The target is a bacterial type II toxin-antitoxin system toxin of the RelE/ParE family.

Target sequence: MNNAFHYQVRVLRPAERDYFQILDYLMEKSPQAAEKFEEKFIKILERLKRSPFFGKIPNDKELRVEGYRMAILGKYLVFYIVQGTVVEVHRIIHGARDYLKILRGY

Starting binder: ESLEKFIKLLEELFEYFDSTELLMIAKVILHLLKKALKLAKKGGGDSEKAKSIIKFAKKTLEDFEAAVEEEEEEEEEEEEE

Folding the sequences together gives this model.
């Protein structure tokens, strides 16, 4: 057990709700797609634990100032913030949606 | 079968999870089992879908068990030093 360089990853409740809503949708369309989605998300969580800066920084100024990063999860984006030794996963949003409005609370 | 018993056991295990990955895997298993149980109560034409969901849950459970065993092996190696 070596945690000297590990971040504590926290999946916040809004992200958890996003995750299960997407999983349910995929299960209705293609169980194989749902299985793949779950596998990729777990791999993202593992990577956030070791090296959370792999995600892309959004072009939007306000999201950048708040410290958001984006990891790609199929057609979805995983939005997270690194705060010290903690990585907070805030939302999981379809890349075609207006995630600026969603993240800012509109 | 004893799906309700498995669900209860999983809920009891949630408090022992230090790993976010293990917790998320366990929550997925719980979600799938509850969904499969609901479909099984309907009976009839939904049984194929319920079987697919249970198969997914079983695979996810195997992944969970492997992850737990890997963590236990790491702890044993550290204790031997």
């Amino acid at each position: 057990m070596n945690n000297a360089f590990h971040y504590q990853v926290r999946v916040l409740r809004p992200a958890e709700r996003d995750y299960f809503q997407i999983l349910d949708y995929l299960m209705e369309k293609s169980p194989q797609a749902a299985e793949k989605f779950e596998e990729k998300f777990i791999k993202i969580l593992e990577r956030l634990k070791r090296s959370p800066f792999f995600g892309k920084i959004p072009n939007d100024k306000e999201l950048r100032v708040e410290g958001y990063r984006m990891a790609i999860l199929g057609k979805y984006l995983v939005f997270y913030i690194v705060q010290g030794t903690v990585v907070e996963v805030h939302r999981i949003i379809h890349g075609a949606r207006d995630y600026l409005k969603i993240l800012r609370g509109y | 079968e004893s799906l309700e018993k498995f669900i209860k056991l999983l809920e009891e295990l949630f408090e022992y999870f230090d790993s976010t990955e293990l917790l998320m895997i366990a929550k997925v298993i719980l979600h799938l089992l509850k969904k499969a149980l609901k479909l099984a109560k309907k009976g009839g034409g939904d049984s194929e879908k319920a079987k697919s969901i249970i198969k997914f849950a079983k695979k996810t459970l195997e992944d969970f068990e492997a992850a737990v065993e890997e963590e236990e092996e790491e702890e044993e190696e550290e204790e031997e030093e």

All structures and binding effects described here are computed by a model, not measured.

In round 1, what does T20Y+K49V do to the starting binder, our first baseline? Binder T20 lies against target V9 and hydrogen-bonds to its backbone, while binder K49 forms a salt bridge with target E28.

Result: The variant ranks lower, and the model cannot place it reliably. Tyrosine may be too bulky beside V9, and valine cannot form the salt bridge, but the two effects cannot be separated.

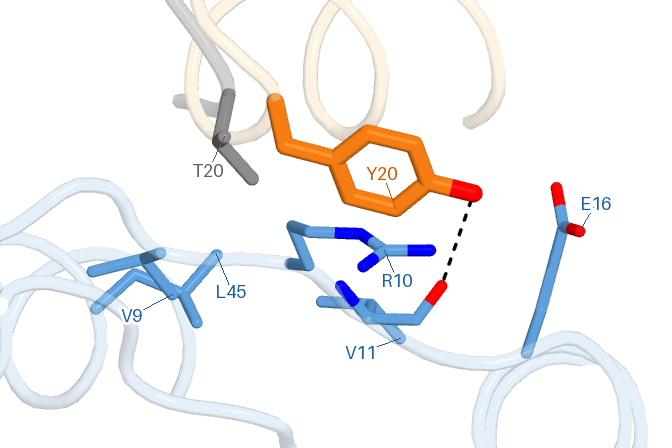
T20Y near target V9, R10, V11, E16 and L45, with the old side chain gray, the new one orange and target residues blue. Dashes in these pictures mark polar contacts in a single prediction; the discussion ignores those that don't recur across predictions.

Round 2 tries T60S. Binder T60 only grazes target E38, so how much does its methyl group matter?

Result: The mutation is predicted to be neutral, and the baseline stays. The variant's position on the target is uncertain, so its contacts offer no explanation.

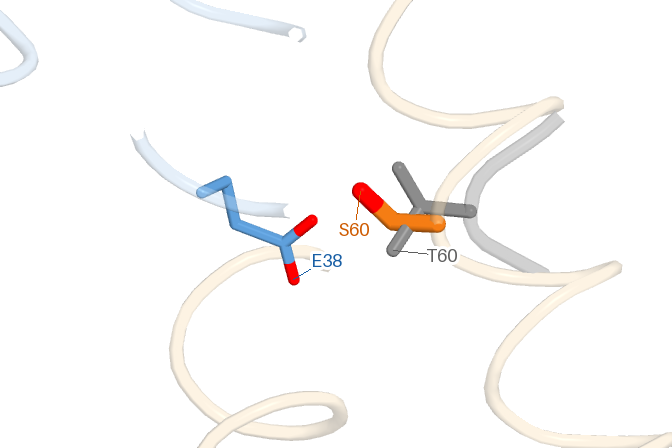
T60S beside target E38.

How does E21D+M24D+I25F+E78S fare in round 3? On the binder's second helix, E21 rests on target I42, L45 and E46, M24 on target V11, Y19, F41 and L45, and I25 on target I42. Binder E78 has no lasting contact.

Result: It is predicted to bind worse, with no dependable structure. M24D is a plausible culprit because it puts a charge against a hydrophobic patch, though it is not tested alone.

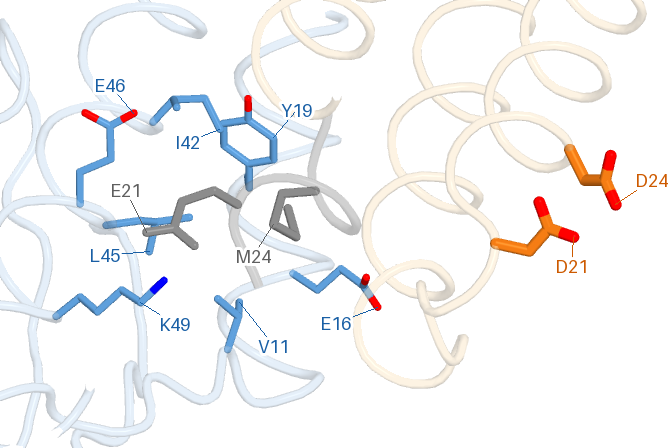
M24D and E21D, overlaid on the baseline's pose, with target V11, Y19, I42, L45 and E46.

Round 4 brings L32Y+K49I+I53M+F56Y. Binder L32, I53 and F56 all touch target M27, F56 also meets target A34 and E35, and binder K49 pairs with target E28. What comes of changing all four?

Result: The variant ranks about level and is set aside. Binder Y32 hydrogen-bonds to target D24 and the L23 and D24 backbone, and Y56 to target E38 and the A34 backbone. However, binder I49 and M53 lose their hold, and the bridge from binder K59 to target E39 disappears. Gains and losses may cancel.

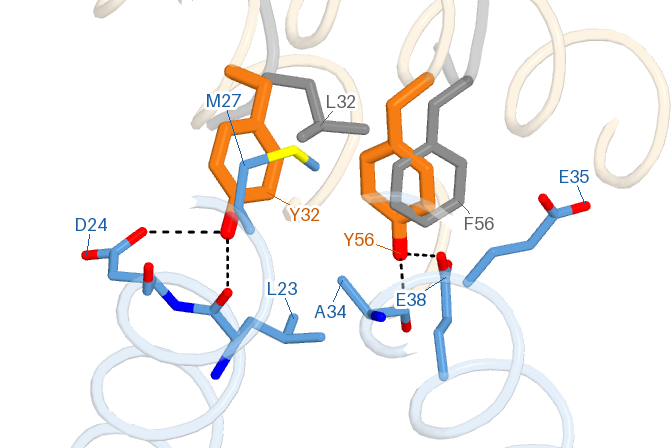
F56Y and L32Y with target L23, D24, M27, A34, E35 and E38.

What about H31Q+K49V in round 5? Binder H31 leans on target F20 and hydrogen-bonds to target D24, and binder K49 still bridges to target E28.

Result: The pair is expected to hurt, and no clear binding arrangement emerges. Glutamine can hydrogen-bond but lacks a ring to lay against F20. K49V, shared with round 1, may also contribute.

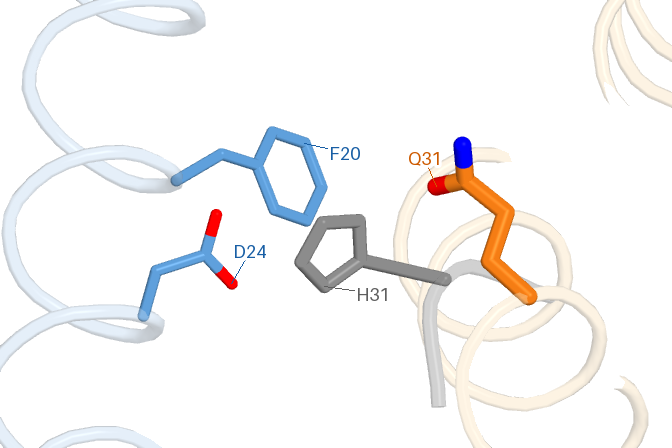
H31Q, overlaid on the baseline's pose, beside target F20 and D24.

Round 6 tests L32M+K35P+F56D. Binder L32 touches target M27, K35 brushes target D24, and F56 covers target M27, A34 and E35. Where does this combination land?

Result: It ranks below the baseline and cannot be positioned with confidence. Proline tends to disrupt helices, and an aspartate at binder position 56 would face the acidic target E35. Either could be responsible.

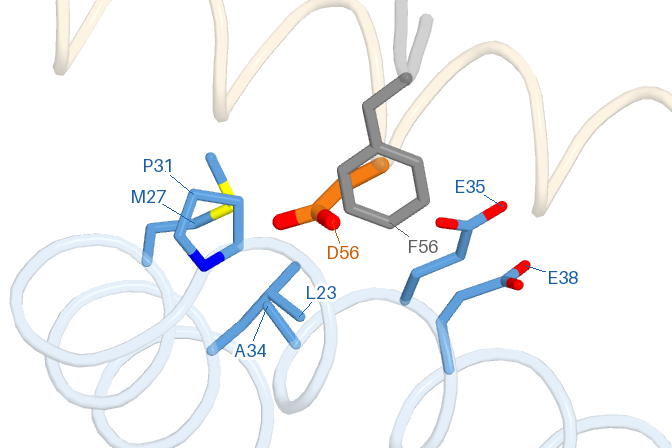
F56D, overlaid on the baseline's pose, with target M27, A34, E35 and E38.

Round 7 makes the single mutation E21Q. Binder E21 sits against target I42, L45 and E46. What follows when its charge is removed?

Result: Predicted binding is essentially unchanged, so E21 stays. The glutamine hydrogen-bonds to target E46 and still touches I42, but leaves L45. Removing the negative charge does not seem sufficient by itself.

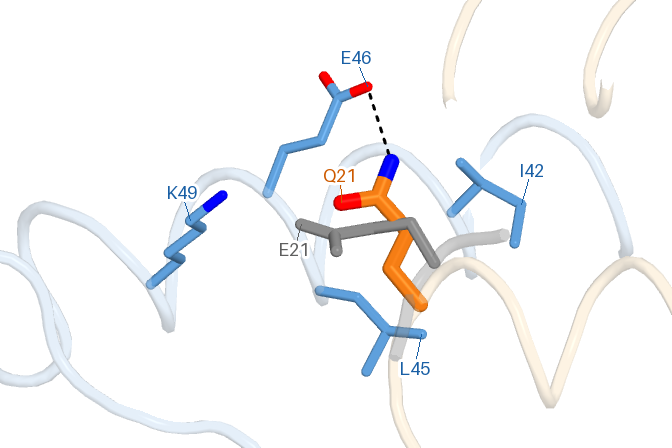
E21Q with target I42, L45, E46 and K49.

In round 8, how does T20I+E21W+M24V+S52R compare? Binder T20 meets target V9, binder E21 and M24 share the patch around target L45, and binder S52 skims target P31.

Result: The model predicts weaker binding and finds no settled placement. Tryptophan may crowd the patch, while valine may fall short of the surface methionine reaches. With four mutations together, both ideas remain guesses.

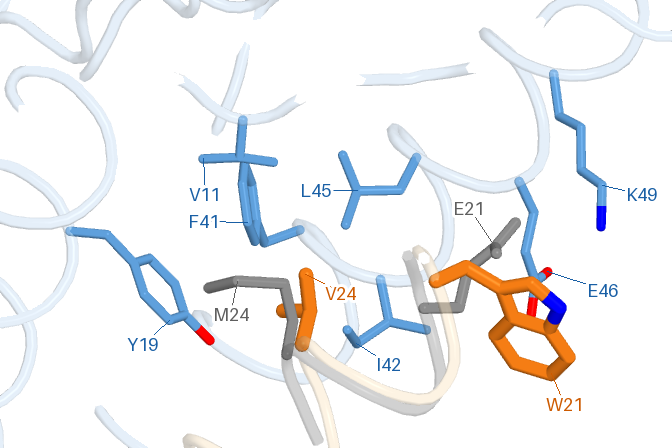
E21W and M24V, overlaid on the baseline's pose, with target V11, Y19, F41, I42, L45 and E46.

Round 9 tries E21I alone. What happens when isoleucine replaces the binder glutamate lying against target I42, L45 and E46?

Result: The mutation is predicted to be beneficial, and it enters the baseline. Binder I21 contacts target L45 and E46. Since glutamine made little difference, the gain probably comes from a nonpolar side chain suiting L45, beyond the simple loss of charge.

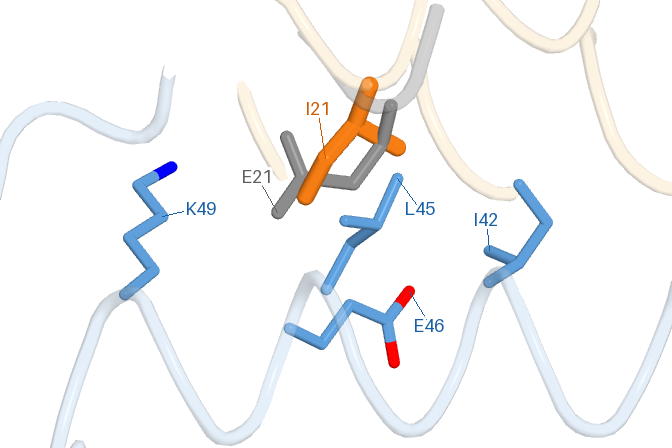
E21I with target I42, L45, E46 and K49.

Round 10 combines H31F+E70D+E74H. Binder H31 touches target F20 and hydrogen-bonds to target D24. On the binder's third helix, E70 lies near the like-charged target E46, and E74 pairs with target K49. How does the ranking respond?

Result: It hardly moves, and the baseline is retained. Binder F31 spreads over target F20, L23, D24 and M27 but cannot make the hydrogen bond. Binder D70 has no stable contact, and H74 gives up the salt bridge, only grazing target R50. Broader packing may offset the lost polar interactions.

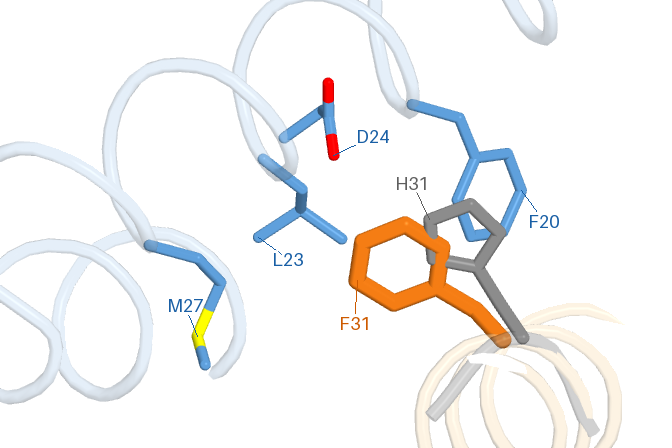
H31F with target F20, L23, D24 and M27.

What would you expect of T20V+I21N+M24L in round 11? Binder T20 holds target V9, I21 meets target L45 and E46, and M24 covers target V11, Y19 and L45.

Result: This set is predicted to be deleterious, and its pose is unresolved. Asparagine removes the nonpolar side chain that helped in round 9, and branched leucine may fit less well than flexible methionine.

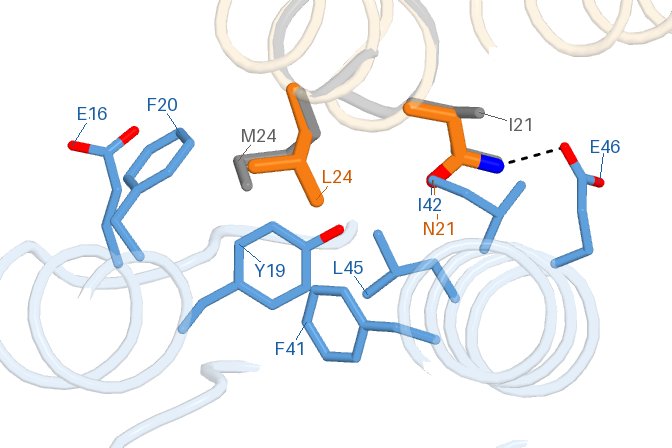
M24L and I21N with target Y19, F20, F41, I42, L45 and E46.

Round 12 introduces I25Y+V28I+S52D+I53N. Binder I25 rests on target I42, and V28 on target Y19, F20 and E38. Binder S52 just reaches target P31, while I53 now has no regular partner. How do these four perform?

Result: Together they rank higher and become the baseline. Binder Y25 and I28 keep their predecessors' partners, D52 settles against target P31, and N53 brushes target M27. Binder M24 gains target F20, F41 and I42 while leaving V11. The larger side chains may seat the helix more snugly, but no single mutation can take the credit.

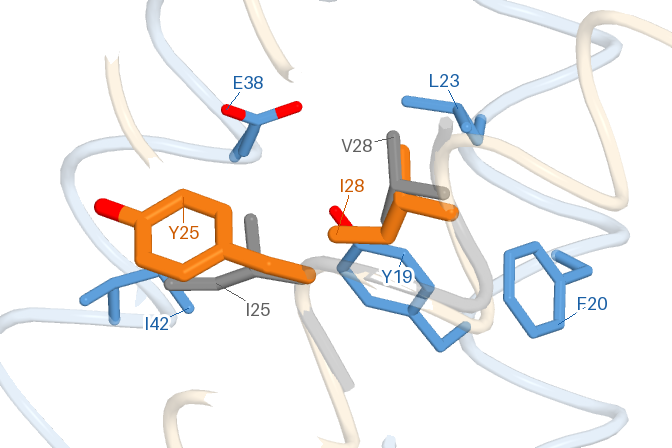
V28I and I25Y with target Y19, F20, L23, E38 and I42.

In round 13, what is the effect of K35R+F56L+E81Q? Binder K35 now forms a salt bridge with target D24, F56 spans target L23, M27, A34, E35 and E38, and the terminal E81 has no fixed contact.

Result: The variant is predicted to bind better, so all three are carried forward. Binder R35 bridges to both target D24 and E28, L56 keeps only target A34 and E35, and Q81 remains free. Arginine's broad charged group plausibly suits the two acidic residues, although its contribution is not isolated.

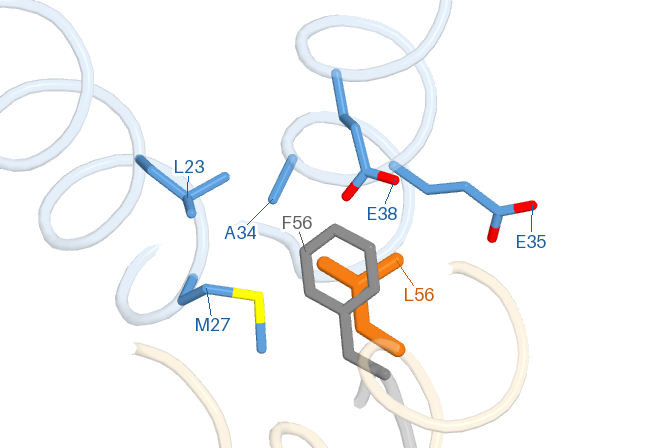
F56L with target L23, M27, A34, E35 and E38.

Round 14 pairs T20V+E70K. Binder T20 touches target V9 and hydrogen-bonds to its backbone, while binder E70 no longer has a consistent partner. Which way does this go?

Result: The pair is expected to help and joins the baseline. Binder V20 loses the hydrogen bond but contacts target V9 and K49, and binder I21 adds target I42 and K49. Binder K70 lightly touches target E46, a complementary charge. Either mutation could drive the gain, and the presence of T20V suggests that round 11 suffered from its other mutations.

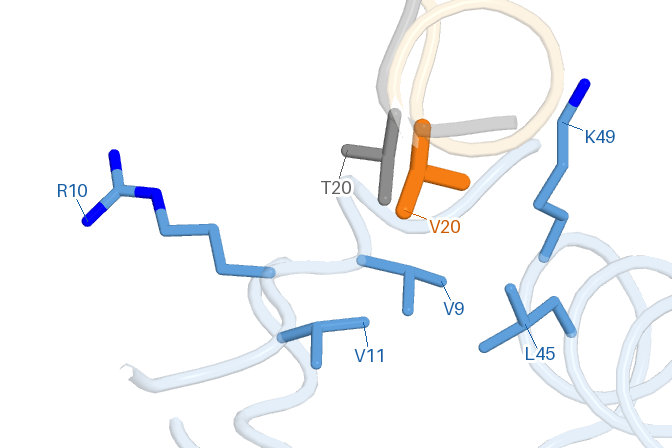
T20V with target V9, R10, V11, L45 and K49.

Round 15 applies K27H+R35Q+E71R+E74D. Binder K27 lies on target F20 and bridges to target E16, R35 pairs with target D24 and E28, E71 skims target K49, and E74 pairs with target R50. What does the model make of it?

Result: The variant ranks far lower, with no trustworthy pose. Two positive charges facing acidic target residues are removed, and another is added near target K49. Poorer charge matching is a likely cause, though the blame cannot be divided.

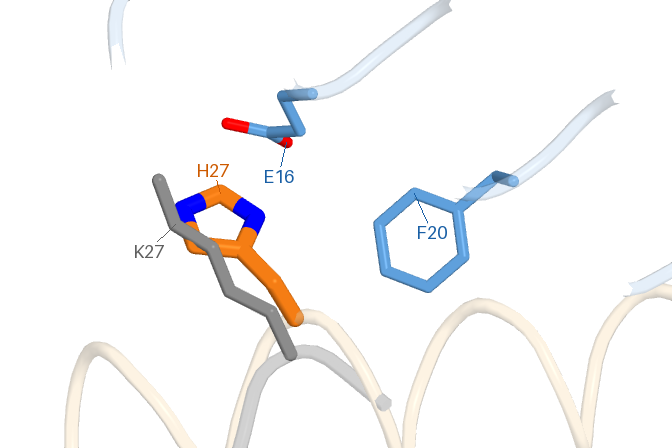
K27H, overlaid on the baseline's pose, beside target E16 and F20.

Does E78N make a difference in round 16? Binder E78, near the end of the third helix, makes only glancing contact with target H6.

Result: The predicted effect is neutral, and the mutation is not kept. Binder N78 has no persistent contact, and the bridge from binder E74 to target R50 also drops out. Both interactions may be peripheral.

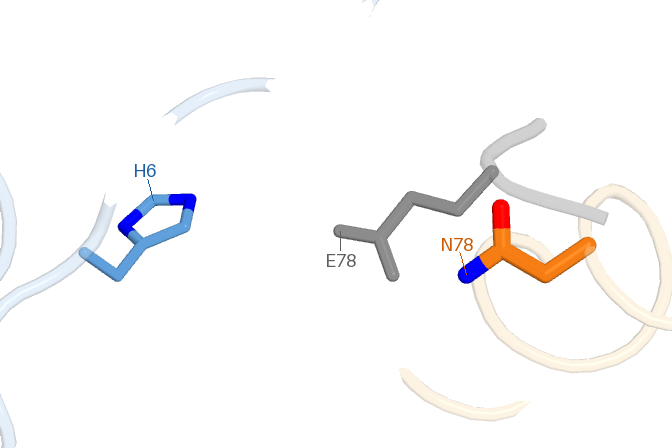
E78N near target H6.

Round 17 tries I21A+K59F+K70Q. Binder I21 now touches target I42, L45, E46 and K49, K59 bridges to target E35 and E39, and K70 grazes target E46. How does this trio compare?

Result: It is predicted to bind worse and is dropped. Binder A21 scarcely reaches target I42 and E46, F59 lies against target E35 and E39 without salt bridges, and Q70 loses contact. Reduced packing and lost charge pairing probably both matter.

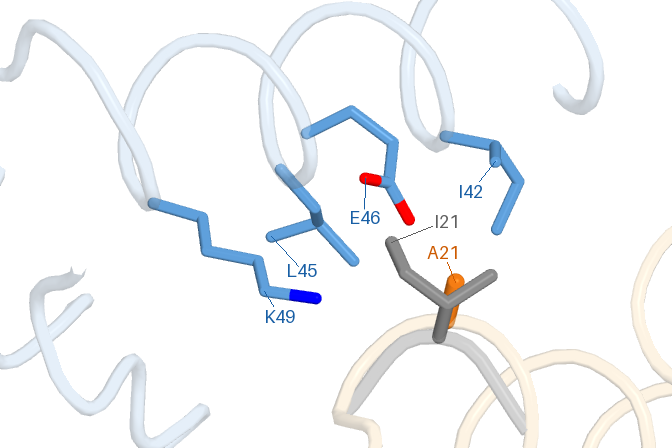
I21A with target I42, L45, E46 and K49.

Round 18 tests F14I+E80L. Neither F14, in the binder's first helix, nor E80, near its C-terminus, makes sustained contact with the target. What do you expect?

Result: The pair ranks higher and is adopted. Neither new side chain engages the target, and the only added contact is between binder H31 and target D24. The contacts do not really explain the gain, which may be an indirect effect on the binder's fold.

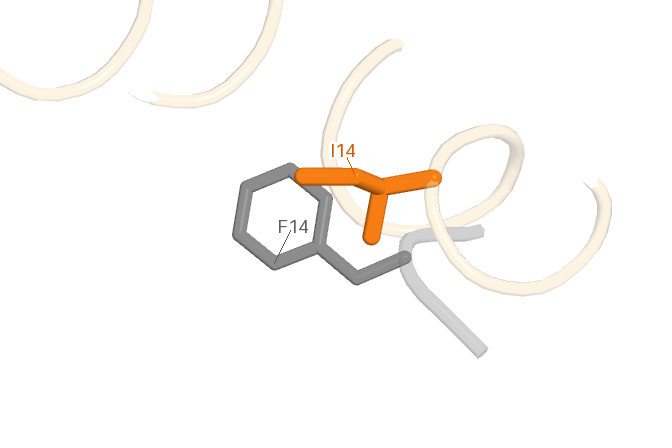
F14I, with no target residue close enough to be drawn.

The best design overall carries the mutations of rounds 9, 12, 13, 14 and 18. It ranks far above the starting binder, and its interface is predicted with confidence.

Final binder: ESLEKFIKLLEELIEYFDSVILLMYAKIILHLLKRALKLAKKGGGDSEKAKDNIKLAKKTLEDFEAAVEKEEEEEEEEELQ

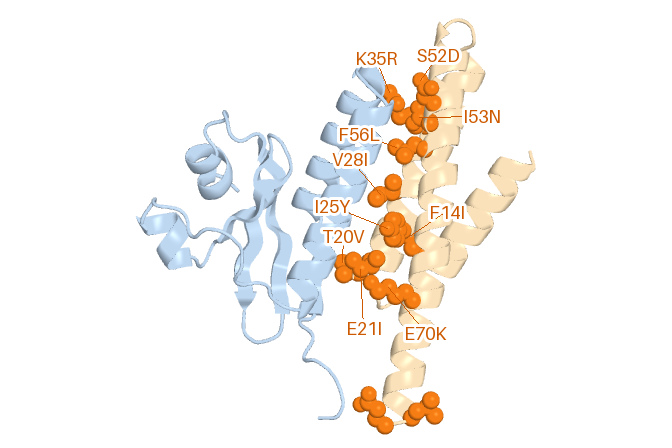
The final complex, with the target pale blue, the binder pale orange and the side chains that differ from the start shown as orange spheres.

For this target, the predictions favor a binder helix with a largely nonpolar center. Binder V20, I21, M24, Y25 and I28 cover target V9, Y19, F20, F41, I42 and L45. The clearest evidence is for a medium-sized hydrophobic side chain at binder position 21, where isoleucine helps on its own. Methionine is worth keeping at 24, since every variant replacing it ranks lower, though always alongside other mutations.

Around that center, the predictions favor positive or hydrogen-bonding side chains facing the target's acidic residues: binder K27 at target E16, H31 at D24, R35 at D24 and E28, K49 at E28, and K59 at E35 and E39. Binder L32 and L56 add nonpolar contact with target L23 and A34, respectively.

Judging from combined mutations, the changes to avoid are charge at binder position 24, very small or very bulky residues at 21, proline at 35, aspartate at 56, and removal of the positive charges that meet the target's acidic surface.